# Fitting a minibinder to a DUF4326 protein

A phenylalanine sits on a loop of the target with four binder side chains gathered around it. It belongs to a DUF4326 domain-containing protein from a Nitrospinota bacterium, and its partner is a helical minibinder of 66 residues. All structures and binding effects here are computed, not measured.

Target: MDTTVVNLNDYLEEQGSGFLVRIDRMTKWGNPFRIGQDGDRDAVIEKYRRWLWKKIRNEEVDLYQLADLQGCDLGCHCHPLPCHGDVLARAAEWAARYLDGMPKEVGRGELGYALPEFNHPLA

Starting binder: QKLKKYIKHAYKKAKRRARAKRISLKEAYKELYEYFKKYTLNPDFIYILKILAEEGYDDYLYLLKQ

Here is the predicted structure of the unmutated complex.
């Protein structure tokens, strides 16, 4: 089941998976960068991407909670316009695949070493 | 029915969490319940997570296939 981005203001459960999770600024997943102050829409999304992946590399993100977003409808206020939810959905899919493939003996602190091909933040 | 869909989804997430953290399935459902009750707007899913956390039964998906 794919991870999607939906608009909280007009979300209908029959349209989505039924697993709505908030990712707006009232949650830790929100974009701290503001359009205008921090650039245009594309710029703030790119700033969010770099900020999120820096936190992931630094083990400042609960990887299990990030993977929990996989397969959910991620609720924001921007959709269908591009937003940080697009970045977060890709990161959630990555986190789920990483945990599913992790050896039983690998600890949480080995995130960056366990996936060397993930030097490029494509998610 | 949506019940089967929610239980299968919860089981997949709980199994992932249990394996990765080396905790029981029951403990994994409890962690999912505490997380999703903060962030989801789907009260039916939250309720199912609560029941699964209380039951913790590995074979619950087997019963759903009946």
């Amino acid at each position: 089941m794919d991870t999607t981005v939906v608009n909280l203001n007009d979300y209908l459960e029959e349209q989505g998976s039924g697993f709505l999770v908030r990712i707006d600024r009232m949650t830790k997943w929100g974009n701290p960068f503001r359009i205008g102050q921090d650039g245009d829409r594309d710029a703030v999304i790119e700033k969010y991407r770099r900020w999120l992946w820096k936190k992931i590399r630094n083990e400042e993100v609960d990887l299990y909670q990030l993977a929990d977003l996989q397969g959910c409808d991620l609720g924001c206020h921007c959709h269908p316009l591009p937003c940080h939810g697009d970045v977060l959905a890709r990161a959630a899919e990555w986190a789920a695949r990483y945990l599913d493939g992790m050896p039983k003996e690998v600890g949480r602190g080995e995130l960056g070493y366990a996936l060397p091909e993930f030097n490029h933040p494509l998610a | 029915q949506k019940l089967k869909k929610y239980i299968k989804h919860a089981y997949k997430k709980a199994k992932r969490r249990a394996r990765a953290k080396r905790i029981s399935l029951k403990e994994a459902y409890k962690e999912l319940y505490e997380y999703f009750k903060k962030y989801t707007l789907n009260p039916d899913f939250i309720y199912i997570l609560k029941i699964l956390a209380e039951e913790g039964y590995d074979d619950y998906l087997y019963l759903l296939k009946q």

Each step edits the running best, initially the starting binder, and is compared with it.

## Helix 1 and the phenylalanine loop

Q: Binder K5, in helix 1, rests against target S17 and F19 and hydrogen-bonds to the S17 backbone. Is K5V an improvement?

A: No, predicted binding is on par, and K5 stays. Valine keeps only the F19 contact, which suggests that the bond to S17 contributes little.

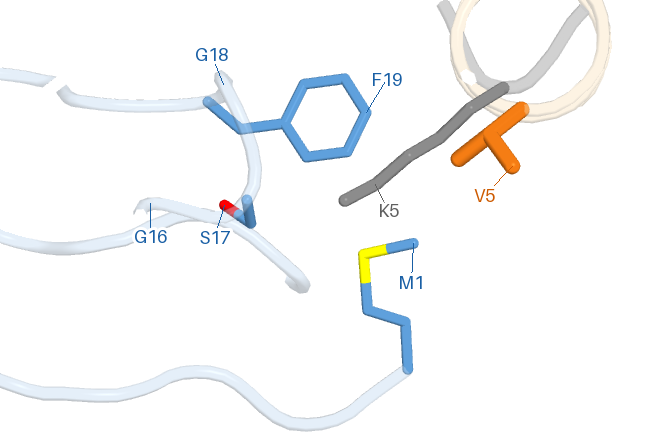
Binder edit K5V near target S17, G18 and F19, with the old side chain gray, the new one orange and target residues blue. Dashes in these pictures mark polar contacts in a single prediction; only those that persist from model to model count as bonds in the text.

Q: Binder H9, one turn along, lies against target F19 and G71. Is H9Y enhancing, neutral or detrimental?

A: Detrimental, in the prediction. Tyrosine keeps both contacts, reaches target M1 and hydrogen-bonds to the Q70 backbone, so the contacts alone do not explain the decline.

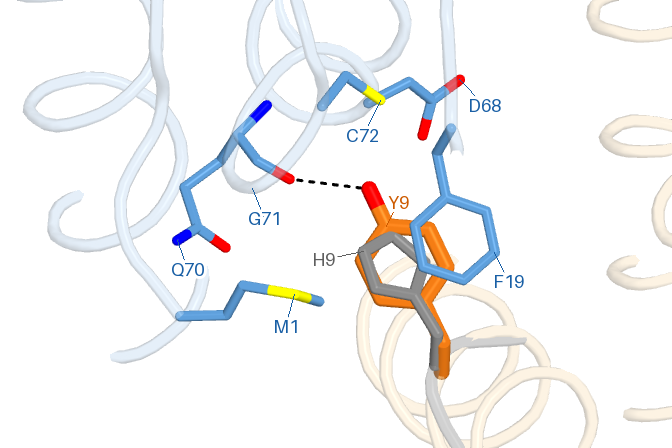
Binder edit H9Y beside target M1, F19, Q70 and G71.

## The face of helix 2

Q: Binder L32, in helix 2, only grazes target D68. Is the L32Y variant a stronger binder?

A: No, it is predicted to be weaker. Tyrosine settles against D68, but helix 1 loses packing with target G71, L99 and D100. The larger ring may nudge the binder out of position.

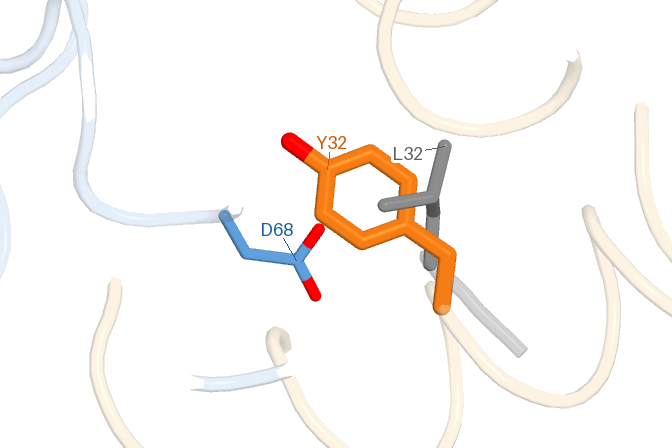
Binder edit L32Y next to target D68.

Q: Binder F36 nestles against target V21, D68 and C72. Is binding lower or higher after F36H?

A: Lower, as modelled. Histidine only skims V21 and D68, and binder H9 loses target G71. A patch containing valine and cysteine probably suits the larger, greasier phenyl ring better.

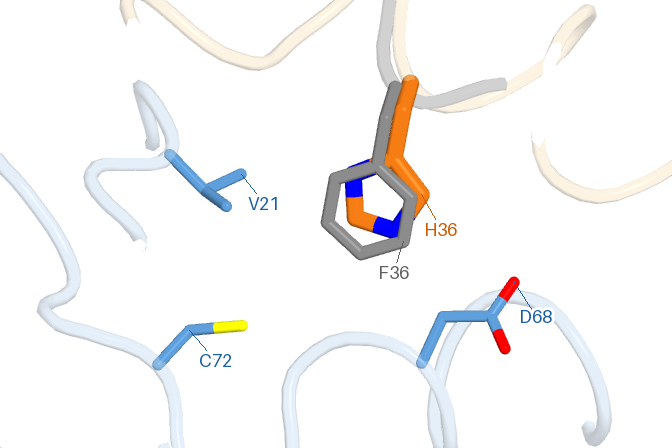
Binder edit F36H among target V21, D68 and C72.

Q: Binder Y35 hydrogen-bonds to target W29 and leans on Q65 and D68. What happens to binding with Y35F?

A: Predicted binding increases, and Y35F joins the running best. Without its hydroxyl, the ring gives up the hydrogen bond but packs against target W29 and L69 as well as Q65 and D68. Closer hydrophobic packing appears to be worth more here than the polar link.

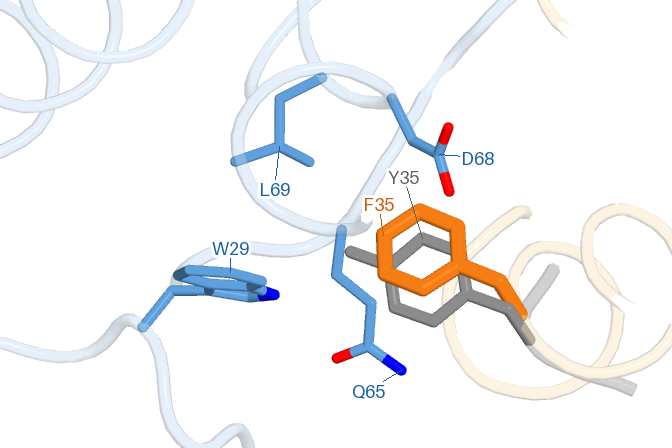
Binder edit Y35F with target W29, Q65, D68 and L69.

## The end of helix 1 and the binder's loops

Q: Binder A20, late in helix 1, touches target Y64 and L99. Binder F36 meets target V21, D68 and C72, and binder loop residue L41 meets target L20. Are A20Q, F36M and L41F together an improvement?

A: No, they are a large predicted setback. Glutamine adds a bond to the target L99 backbone and phenylalanine adds target L8 and R22, but methionine retains only D68. Losing the ring at binder position 36 is a plausible cause, given F36H, though this step does not isolate it.

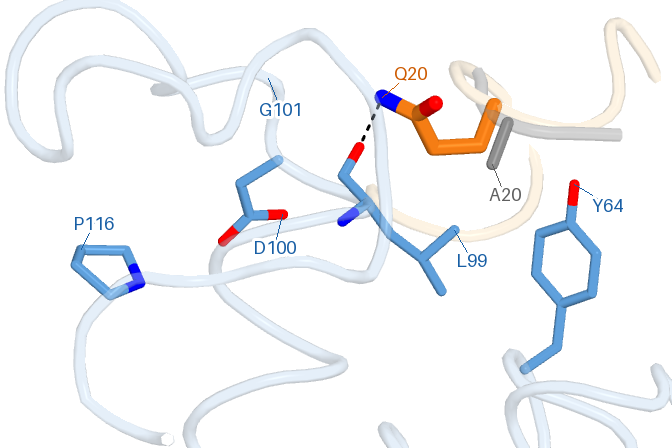
Binder edit A20Q near target Y64, L99 and D100.

Q: Binder A20 sits against target Y64 and L99. In the binder's loops, R22 has no lasting target contact, and T40 hydrogen-bonds to the backbone of target L20. Is the combination of A20V, R22G and T40S enhancing, neutral or detrimental?

A: Enhancing, by prediction, and all three edits carry forward. Valine adds packing with target M102 and backbone-to-backbone bonds with E105 and V106, while binder R19 gains bonds to the target backbone at D100, M102 and E105. Glycine brushes target E105, and serine loses the L20 bond. A larger hydrophobic side chain near a flexible glycine may help the helix end meet this target loop, but no single edit can take the credit.

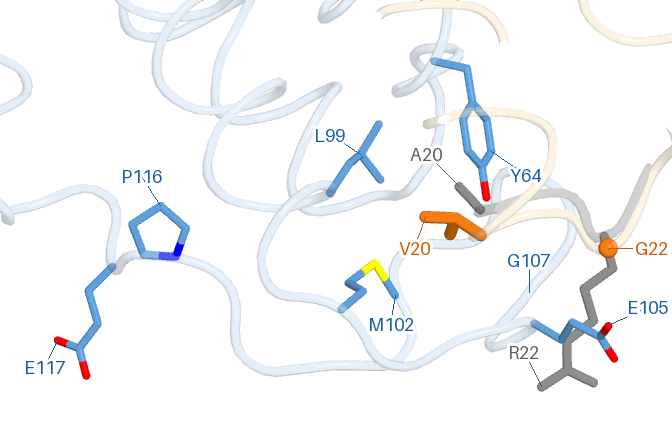
Binder edits A20V and R22G near target Y64, L99, M102 and E105.

## The charged side of helix 1

Q: Binder K13 lies against target D68 and hydrogen-bonds to the backbones of D68 and Q70. Binder P43 in helix 3 and K65 in helix 4 have no consistent target partner. Do K13L, P43K and K65N make a stronger binder?

A: No, it is expected to be weaker. Leucine hardly reaches D68, and its side chain cannot donate hydrogen bonds. That loss may be responsible, even though binder K12 picks up a bond to target Q70.

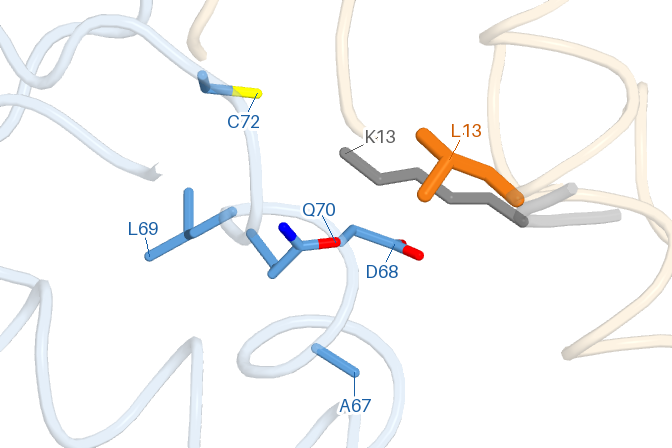
Binder edit K13L beside target A67, D68 and Q70.

Q: Binder K5 bonds to the target S17 backbone and touches F19. Binder R16 forms a salt bridge with target D100 and lies along A96 and L99. Binder Y39, in helix 2, pairs backbones with target R22 and covers T27, K28 and W29. What happens with K5R, R16A and Y39W?

A: Predicted binding decreases sharply. The binder cannot be placed reliably, so there are no new contacts to interpret. Removing the salt bridge or crowding in a tryptophan could each hurt, but both explanations are guesses.

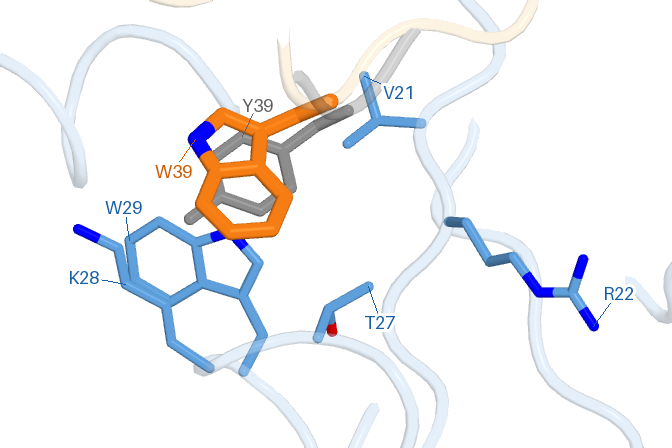
Binder edit Y39W with target R22, T27, K28 and W29.

Q: Binder K13 still links to the target backbone at D68 and Q70. Is binding lower or higher after K13L alone?

A: Lower, as computed. Leucine makes only glancing contact with target A67 and D68, and binder K12 again bonds to Q70. With the edit isolated, the lysine's two hydrogen bonds to the backbone look useful.

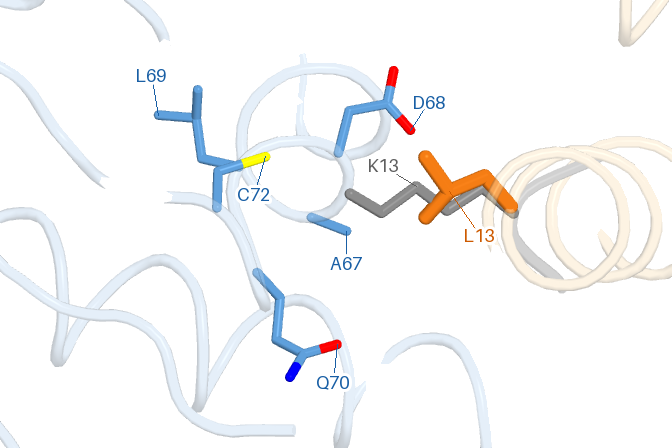
Binder edit K13L near target A67, D68, L69 and Q70.

Q: In the running best, binder H9 touches target M1, F19 and G71, and binder K13 bonds to target D68 and Q70. Binder D59, in helix 4, makes no stable target contact. Are H9F, K13L and D59P an improvement?

A: No, they are predicted to be on par, and none is kept. Phenylalanine adds target C72, leucine loses the lysine's bonds, and binder K12 and R16 gain bonds to target Q70 and A67, respectively. The companion edits seem to offset the cost of K13L, though their shares are unclear.

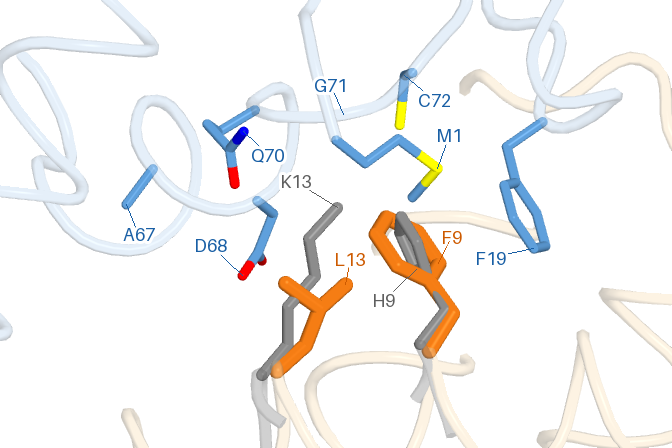
Binder edits H9F and K13L with target F19, D68, Q70 and C72.

## Rings across the interface

Q: The ring of binder H9 rests against target M1, F19 and G71. Is H9K enhancing, neutral or detrimental?

A: Strongly detrimental, in the model. Lysine keeps F19 and bonds to the G71 backbone, but no longer packs against M1 or G71. A flexible, charged chain is probably a poor substitute for a flat ring here.

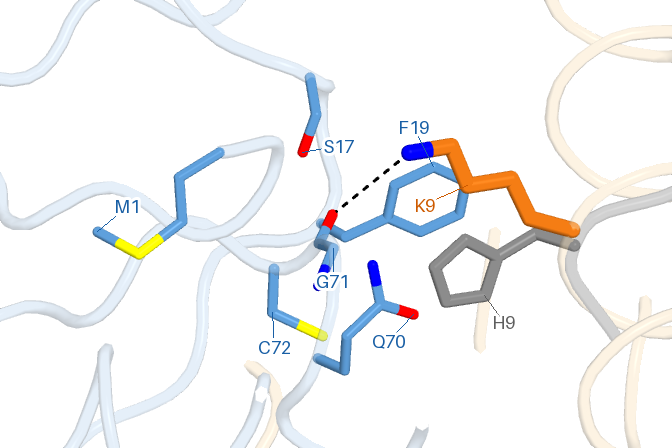
Binder edit H9K beside target M1, F19 and G71.

Q: Binder K13 bonds to target D68 and Q70. Binder Y39 pairs with the target R22 backbone and covers T27, K28 and W29, while binder S40 grazes target L20 and V21. Do K13L, Y39H and S40T make a stronger binder?

A: No, it is predicted to be much weaker. Threonine restores the bond to the target L20 backbone, but leucine loses the lysine's bonds and histidine keeps only the backbone pairing. The drop exceeds that of K13L alone, hinting that the tyrosine's packing matters.

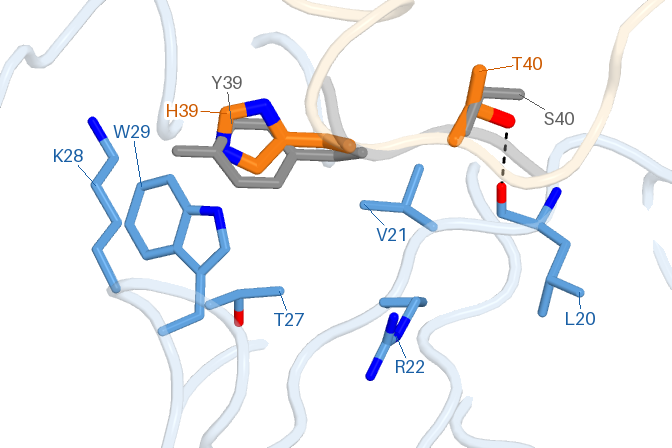
Binder edits Y39H and S40T near target L20, R22, T27 and W29.

Q: Binder F35 fits against target W29, Q65, D68 and L69. Binder L41 touches target L20 and R22 and pairs backbones with L20, while binder F45, in helix 3, meets target F19. Is binding lower or higher after F35L, L41F and F45R?

A: Far lower, by prediction, and no dependable arrangement of the complex emerges. Removing two aromatic contacts could explain this, but the three edits cannot be separated.

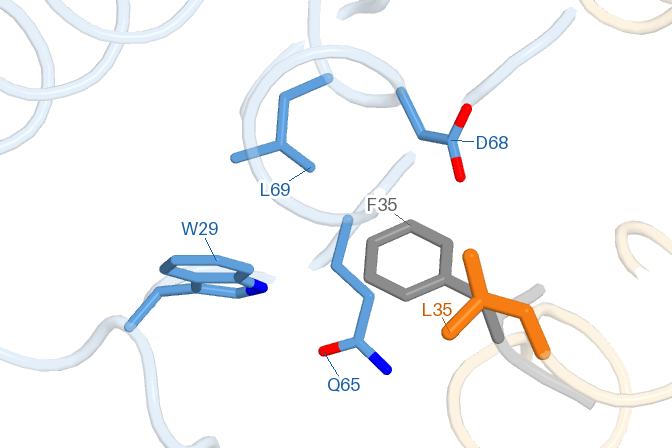
Binder edit F35L among target W29, Q65, D68 and L69.

Q: Binder H9 remains against target M1, F19 and G71. What happens to binding with H9F by itself?

A: Predicted binding stays put, so histidine is retained. Phenylalanine keeps all three contacts and adds target C72, while binder K13 and R16 gain bonds to the target A67 backbone. Either ring seems to fit, and the extra contacts bring no clear benefit.

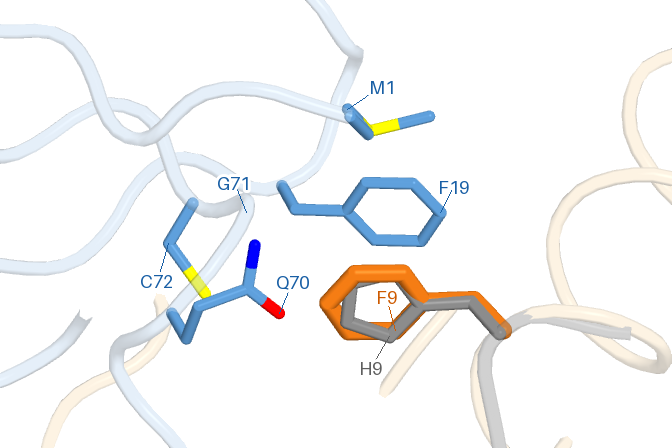
Binder edit H9F with target M1, F19, G71 and C72.

Q: H9L puts a branched hydrocarbon where binder H9 meets target M1, F19 and G71. Is it an improvement over the running best?

A: No, predicted binding is far worse. Leucine holds on to F19 alone. Hydrophobicity is apparently not enough, and the position seems to favor a flat ring without tyrosine's added hydroxyl.

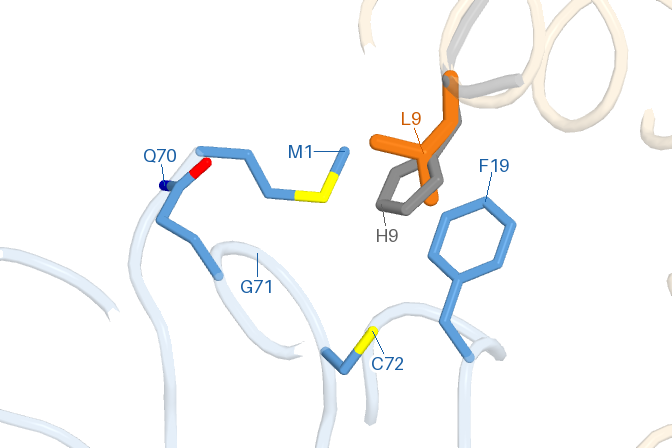
Binder edit H9L near target M1, F19 and G71.

## What this target wants

The best design overall carries A20V, R22G, Y35F and T40S. It is predicted to bind far better than the starting binder, and its interface is modelled with confidence.

Final binder: QKLKKYIKHAYKKAKRRARVKGISLKEAYKELYEFFKKYSLNPDFIYILKILAEEGYDDYLYLLKQ

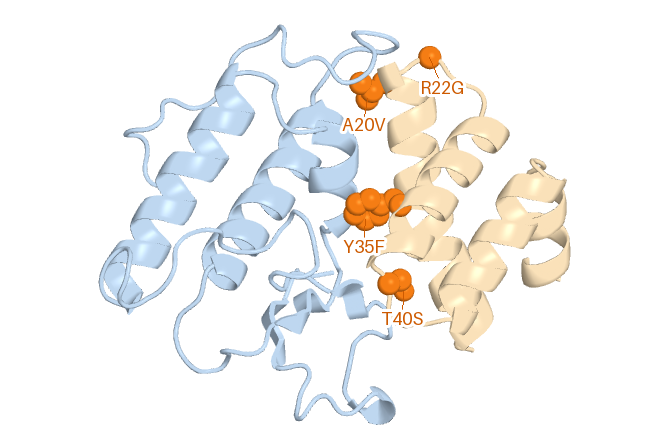
The final complex, with the target pale blue, the binder pale orange and side chains that differ from the start as orange spheres.

The predictions favor an aromatic face on binder helix 2. Phenylalanine is preferred over tyrosine at position 35, against target W29 and L69, and over histidine at 36, against target V21 and C72. Tyrosine at 39 covers target T27, K28 and W29, although its support comes only from combined edits.

On binder helix 1, they favor histidine or phenylalanine at position 9, beside target F19, and lysine at 13 to reach the target backbone at D68 and Q70. Binder R16 and R17 form salt bridges with target D100 and D68, respectively, but neither is tested alone. Binder V20, G22 and S40 are favored as a set, with R19 and V20 bonding to the target loop around E105.

The predictions argue against leucine, lysine or tyrosine at binder position 9, tyrosine at 32, a lone swap to leucine at 13, and replacing the phenyl ring at 36. Against this target, a well-fitted ring appears to be a better guide than the mere appearance of another contact.